# Mutating a minibinder against a DUF7673 protein

The starting design is a 63-residue minibinder that lays its second and third helices against a mostly helical face of a DUF7673 domain-containing protein from Pseudomonadota. All structures and binding effects here are computed, not measured.

Target sequence: MSLIPDHGGELEGMRRRKSESTAKGGKAFLRLLSLAEAGDSGQHHTVARFIASTYKGQDFPYDLYNLRLVDVAIGDDMLTRLDALRWAQVDLHTLVTDGDQRIRAVLTRWDI

Starting binder: MSRRRFRSPELEAEFDREVRRRSPRGAFNWLVRQLGQAEDADEAADLISVFLEARERRRREAS

Folding the sequences together gives this model.
Amino acid sequence: MSLIPDHGGELEGMRRRKSESTAKGGKAFLRLLSLAEAGDSGQHHTVARFIASTYKGQDFPYDLYNLRLVDVAIGDDMLTRLDALRWAQVDLHTLVTDGDQRIRAVLTRWDI
Amino acid sequence: MSRRRFRSPELEAEFDREVRRRSPRGAFNWLVRQLGQAEDADEAADLISVFLEARERRRREAS
Repeated sequence: MSLIPDHGGELEGMRRRKSESTAKGGKAFLRLLSLAEAGDSGQHHTVARFIASTYKGQDFPYDLYNLRLVDVAIGDDMLTRLDALRWAQVDLHTLVTDGDQRIRAVLTRWDI
Repeated sequence: MSRRRFRSPELEAEFDREVRRRSPRGAFNWLVRQLGQAEDADEAADLISVFLEARERRRREAS
């Protein structure tokens, strides 16, 4: 049995990190979604598959090796989205206006 | 009891050093290798979070 000191500042710091992660994750997701809606390269196909895996609740992390297949900026957005997923299990699609409809359109577009 | 790595001042300092000394692509690839060694999703989540914070600090310090 161990005792870990619990300070009010640490709890408040965790709440701030959760809020910041959720906000950044929503913005990152919007950028990724926009890429998958408009792009037509193999990299954008990889983005669409990432979106599909996180939409259907597949185990985290999704194939981590695929993170190396995209530009660094896109990879950072994927990481930012994964960081947010640990906090928002039930409302992932509410972070983006019409998120469910847009995601379904992406899945159809890429035949996923 | 395990070699799992959780958020700590030591981990934050390590990630600051690695992010600062590497190119943006190099740091990203380095993180992917760290994730491949993580024992579970909780460790991976901490590594991602610490990395993103180090990346953000580096970016903000560039004038």

The binder's Phe28, Leu31, Ile48, Phe51 and Leu52 gather around target Leu79, while its Ala41 and Ala44 rest against target Phe60. Salt bridges join binder Asp46 to target Arg86 and binder Arg55 to target Asp76. Each variant mutates the baseline, the best binder so far, and is compared with it.

## 1. Should I expect N29D+L35F+A45L to change binding?

Yes, for the better, the model predicts. On helix 2, Phe35 keeps the contact with target Leu64 and adds Leu67, while Asp29 loses a faint touch on target Arg68. On helix 3, Leu45 reaches target Phe60 as well as Arg86. Binder Arg7 also no longer sits near the like-charged target Arg17. Broader hydrophobic contact may help, though this variant cannot apportion credit. It becomes the baseline.

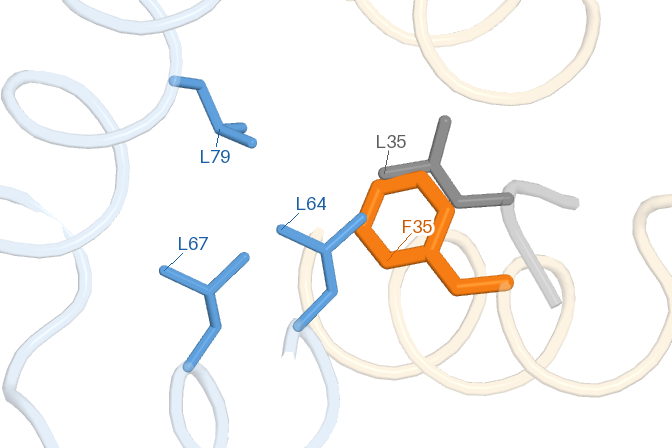
L35F beside target Leu64, Leu67 and Leu79, with the old side chain gray, the new one orange and target residues blue. In every panel, a dashed line is a polar contact in that particular model; only those that persist from model to model count as bonds in the text.

## 2. If I introduce R55H, does binding go down?

Yes, predicted binding drops sharply, and the binder cannot be placed reliably. Arg55 on helix 3 pairs with target Asp76. Histidine, shorter and mostly uncharged, probably cannot sustain that salt bridge.

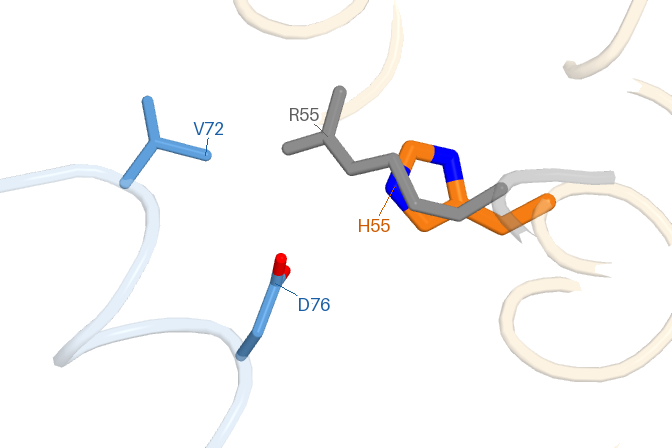
R55H with target Val72 and Asp76.

## 3. Is L45A worth pursuing?

No, it is predicted to bind worse. Alanine still meets target Arg86 but loses Phe60, although binder Ile48 gains contact with target Asp83. This reversal isolates one of the first mutations and suggests that leucine's nonpolar reach helps.

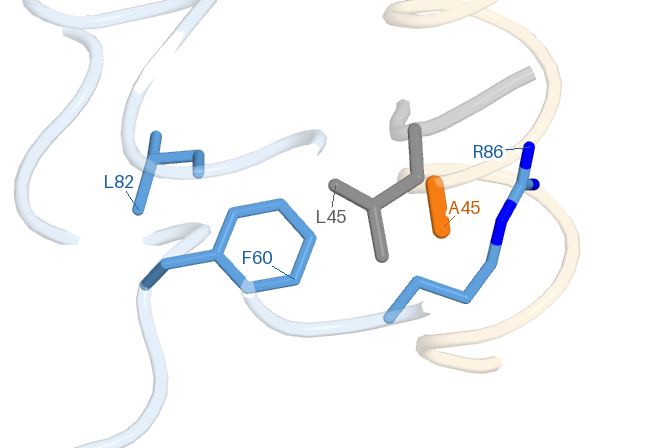
L45A with target Phe60, Leu82 and Arg86.

## 4. Should I expect I48F to leave binding intact?

No, the prediction is far worse, with no trustworthy placement. Ile48 on helix 3 nestles against target Leu79 and Leu82. Phenylalanine is also hydrophobic, but its ring may be too bulky there.

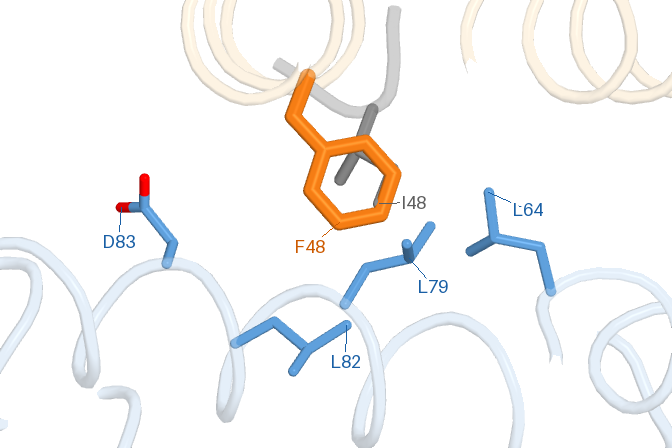
I48F with target Leu64, Leu79, Leu82 and Asp83.

## 5. Does binding go down with L52A?

Yes, steeply in the model, and the binding position becomes uncertain. Leu52, one helical turn beyond Ile48, lies against target Leu79 and Asp83. A lone methyl group probably leaves that surface poorly covered.

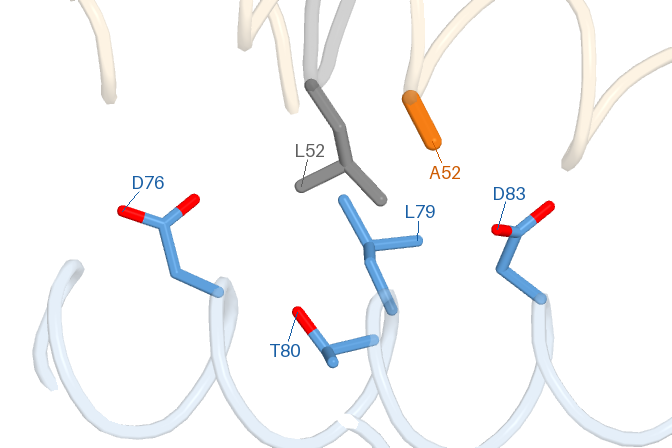
L52A with target Asp76, Leu79, Thr80 and Asp83.

## 6. Is the L52G variant worth pursuing?

No, it is expected to bind much worse, again without a dependable structure. Glycine removes the side chain that meets target Leu79 and Asp83, and may also loosen the binder's helix.

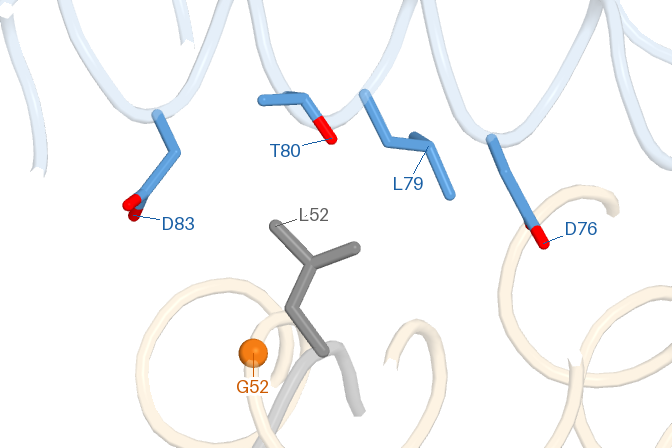
L52G laid onto the baseline's pose, with target Asp76, Leu79, Thr80 and Asp83.

## 7. What should I expect from R25M+L52F+R55S?

A large predicted loss, with the binder's placement unresolved. Arg25 on helix 2 hydrogen-bonds to the backbone of target Val70, which methionine's side chain cannot reproduce. Serine lacks the charge to pair with target Asp76, and phenylalanine adds bulk beside target Leu79. Any of these could be responsible.

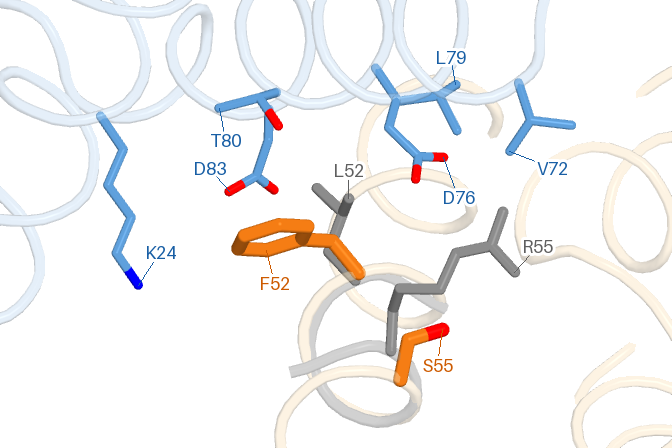
L52F and R55S laid onto the baseline's pose, with target residues including Asp76, Leu79 and Asp83.

## 8. If I introduce F28Q, does binding go down?

No, predicted binding goes up. Phe28 on helix 2 lies against target Leu67, Gly75 and Leu79. Glutamine instead leans on target Val72 and hydrogen-bonds to its backbone and to Asp76, suggesting that this edge of the hydrophobic patch suits an amide. Binder Arg25 gains a hydrogen bond to target Leu67's backbone, and binder Val32 trades target Arg68 for Tyr65. This is the new baseline.

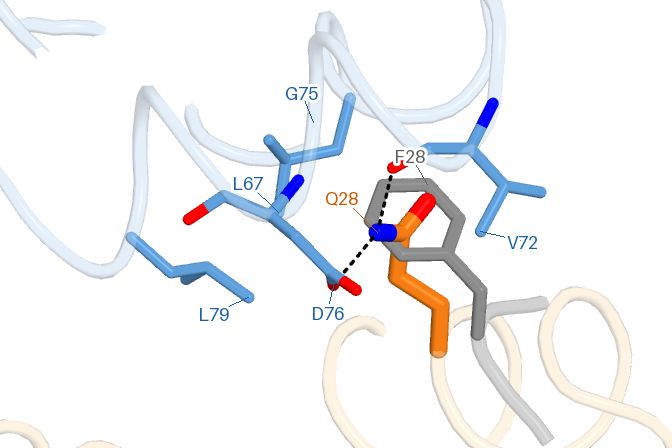
F28Q with target Leu67, Val72, Gly75, Asp76 and Leu79.

## 9. Is L45E worth pursuing?

No, its computed binding is weaker. The binder shifts, and Glu45 leaves target Phe60 and Arg86 for Ser19 and Glu20, hydrogen-bonding to the latter's backbone. Binder Val32 and Ala41 lose target Tyr65 and Phe60, respectively. An acid might seem suited to the arginine, but nonpolar contact appears to matter more.

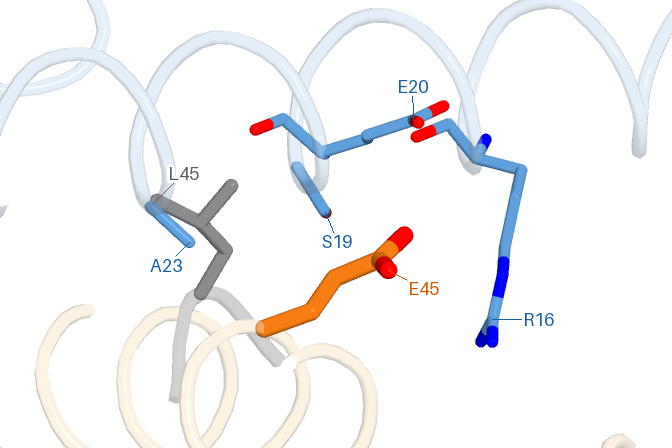
L45E with the old binder laid onto the new pose, beside target Arg16, Ser19, Glu20 and Ala23.

## 10. Should I expect R25W+Q28Y+V32I to change binding?

Yes, the predicted change is much for the worse. Trp25 lies against target Arg68, Asp71 and Val72 but lacks arginine's hydrogen bonds to the backbone of target Leu67 and Val70. Tyr28 still hydrogen-bonds to target Val72 and Asp76, and Ile32 meets target Leu64, Tyr65 and Arg68. Contacts remain plentiful and do not readily explain so large a loss.

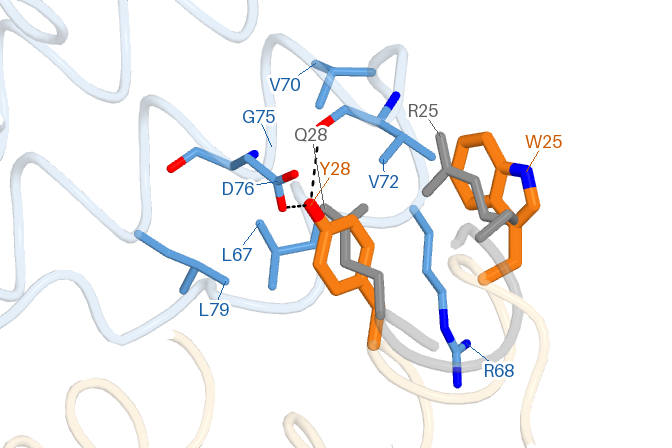
Q28Y and R25W with target residues including Arg68, Val70, Val72 and Asp76.

## 11. Does binding go down with R33E+A41E+R55Q?

Yes, it drops in the model, and the binder docks differently. Position 33, previously without a stable partner, grazes target Thr97. Glu41 loses target Phe60, and Gln55 only brushes target Val90. The lost salt bridge to target Asp76 is a plausible contributor, but is not isolated here.

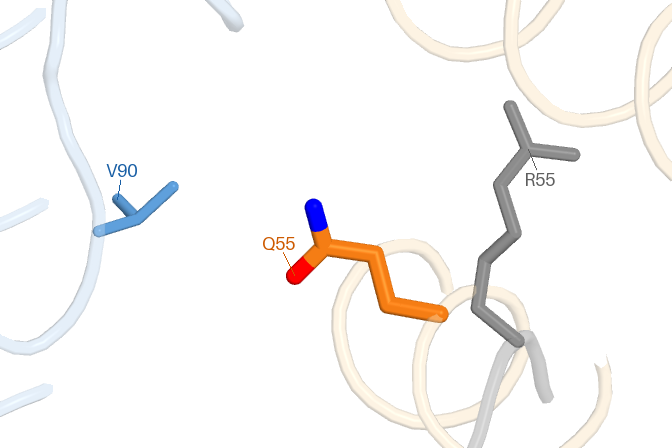
R55Q with the old binder laid onto the new pose, beside target Val90.

## 12. Is the P24M variant worth pursuing?

No, it is predicted to bind worse. Pro24 on helix 2 only skims target Val72, and methionine adds merely a light touch on target Asp76. These contacts do not explain the decline; perhaps proline's rigidity helps shape the helix.

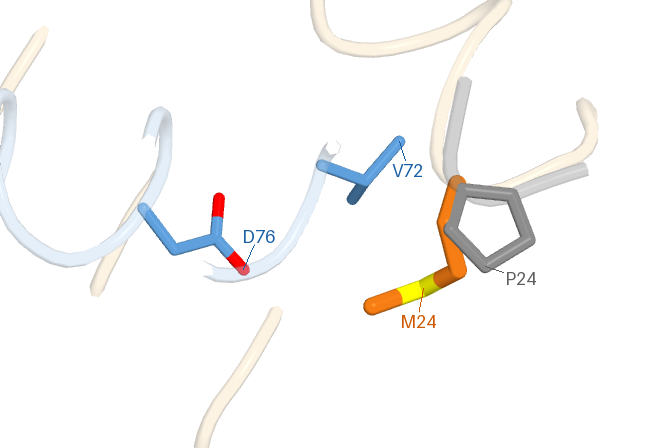
P24M with target Val72 and Asp76.

## 13. Should I expect V32Q+I48Y+R55K to leave binding intact?

No, computed binding is far worse, and the binder sits differently. Position 32 leaves target Tyr65 and Leu67 for the stretch from Thr94 to Thr97. Tyr48 abandons target Leu79 and Leu82 for a surface including Ser19, Gln89 and Leu95. Lys55 stays positive but loses target Asp76. Bulk at position 48 is a suspect, given I48F, though the causes cannot be separated.

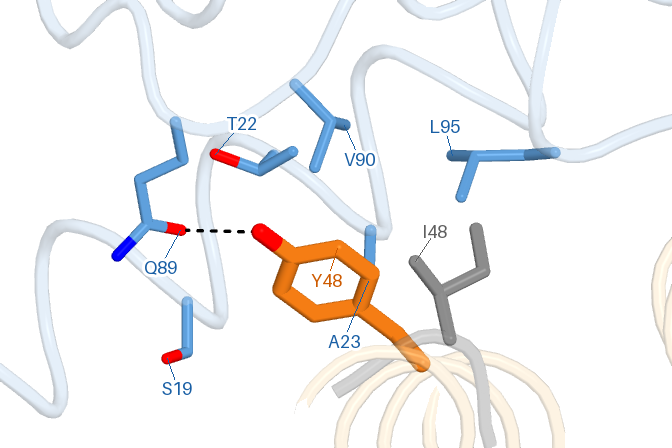
I48Y with the old binder laid onto the new pose, beside target residues including Ser19, Gln89, Val90 and Leu95.

## 14. If I introduce A41Q, does binding go down?

No, the model has it going up. Like alanine, Gln41 on helix 3 rests against target Phe60, and its longer, uncharged side chain may cover the ring better. The gain could also be indirect: binder Ser49 now hydrogen-bonds to target Asp83, although binder Val32 loses target Tyr65. The variant becomes the baseline.

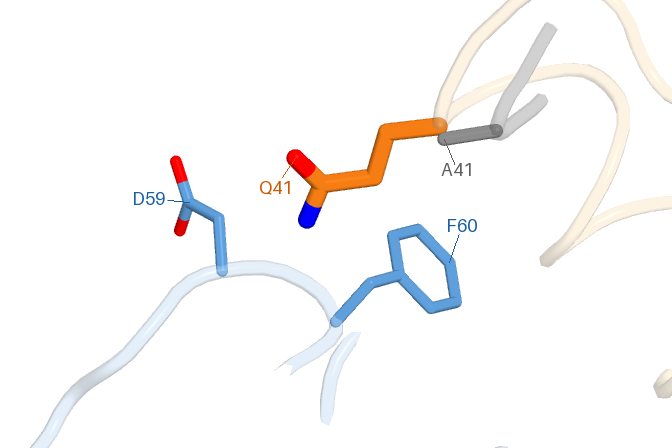
A41Q with target Asp59 and Phe60.

## 15. Is R25T+Q28S+L45D worth pursuing?

No, predicted binding is much weaker, and no reliable arrangement emerges. The shorter Thr25 and Ser28 may fall short of target Val72 and Asp76, while Asp45 puts a charge where leucine meets target Phe60. Their separate effects are unknown.

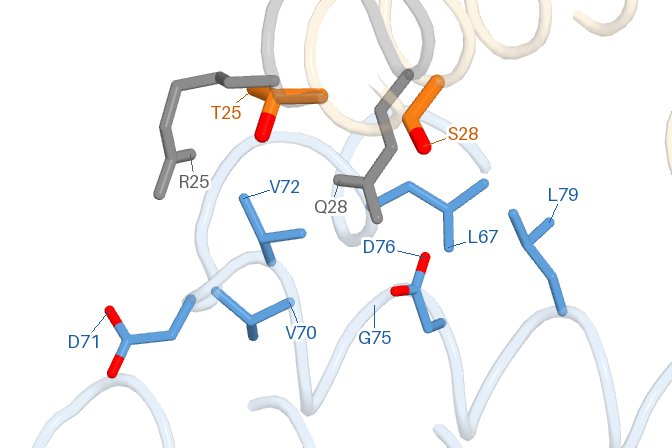
R25T and Q28S with target residues including Val70, Val72 and Asp76.

## 16. Should I expect D42E to change binding?

No, it leaves predicted binding about the same. Asp42 on helix 3 only grazes target Arg86, and glutamate finds no lasting partner, so this position seems peripheral. The baseline keeps aspartate.

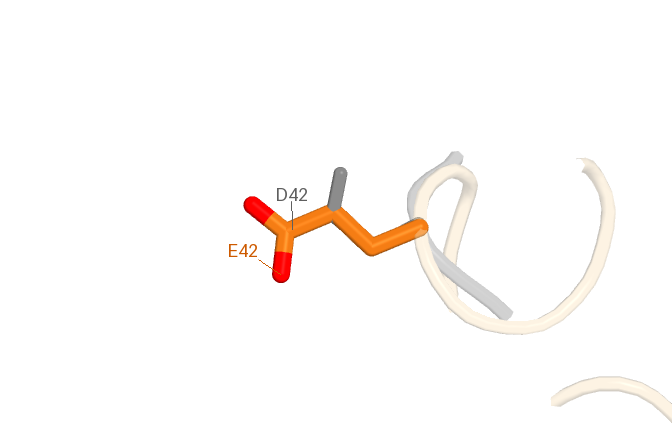
D42E, with no target residue close enough to be drawn.

## 17. Does binding go down with I48R?

Yes, the predicted fall is large, and the binder's position is left in doubt. Ile48 touches target Leu79, Leu82 and Asp83. Arginine could in principle pair with the aspartate, but is probably too long and polar for the space beside the leucines.

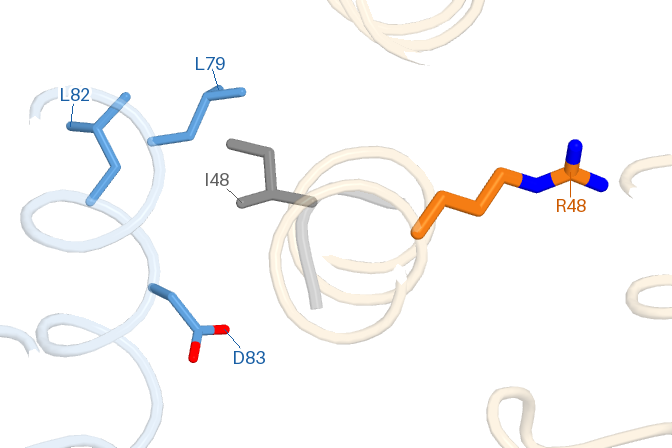
I48R laid onto the baseline's pose, with target Leu79, Leu82 and Asp83.

## What does this target want from a binder?

The best design carries F28Q+N29D+L35F+A41Q+A45L. It is predicted to bind far better than the start, with a confidently modelled interface.

Final binder: MSRRRFRSPELEAEFDREVRRRSPRGAQDWLVRQFGQAEDQDEALDLISVFLEARERRRREAS

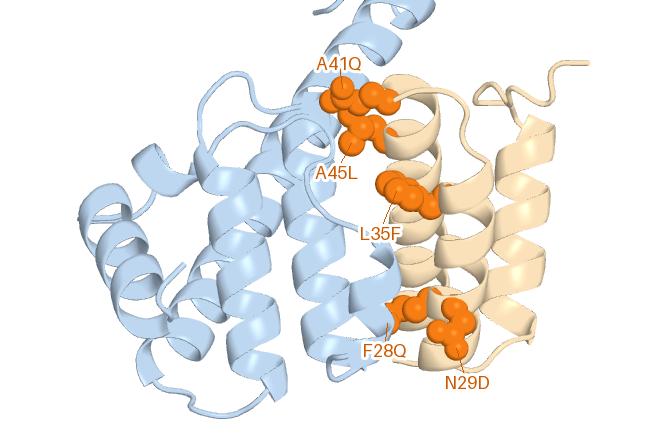
The final complex, with the target pale blue, the binder pale orange and side chains that differ from the start as orange spheres.

The predictions favor a closely fitted hydrophobic center around target Leu79, with binder Ile48 and Leu52 alongside Leu31 and Phe51. Around target Phe60, they favor leucine at binder position 45 and glutamine at 41. Binder Phe35 also lies there, though it is never tested alone.

At the edges, they favor polar partners: binder Gln28 hydrogen-bonding to target Val72 and Asp76, and binder Arg55 pairing with that aspartate. Binder Asp29, Asp46 and Ser49 meet target Arg68, Arg86 and Asp83, respectively, in the final model, but their individual value is untested.

The predictions argue against larger side chains at binder position 48, smaller ones at 52, alanine or an acid at 45, and replacing Arg55. They also favor keeping Pro24 over methionine, and Arg25 is worth retaining as a precaution, since every combination that replaces it fares far worse.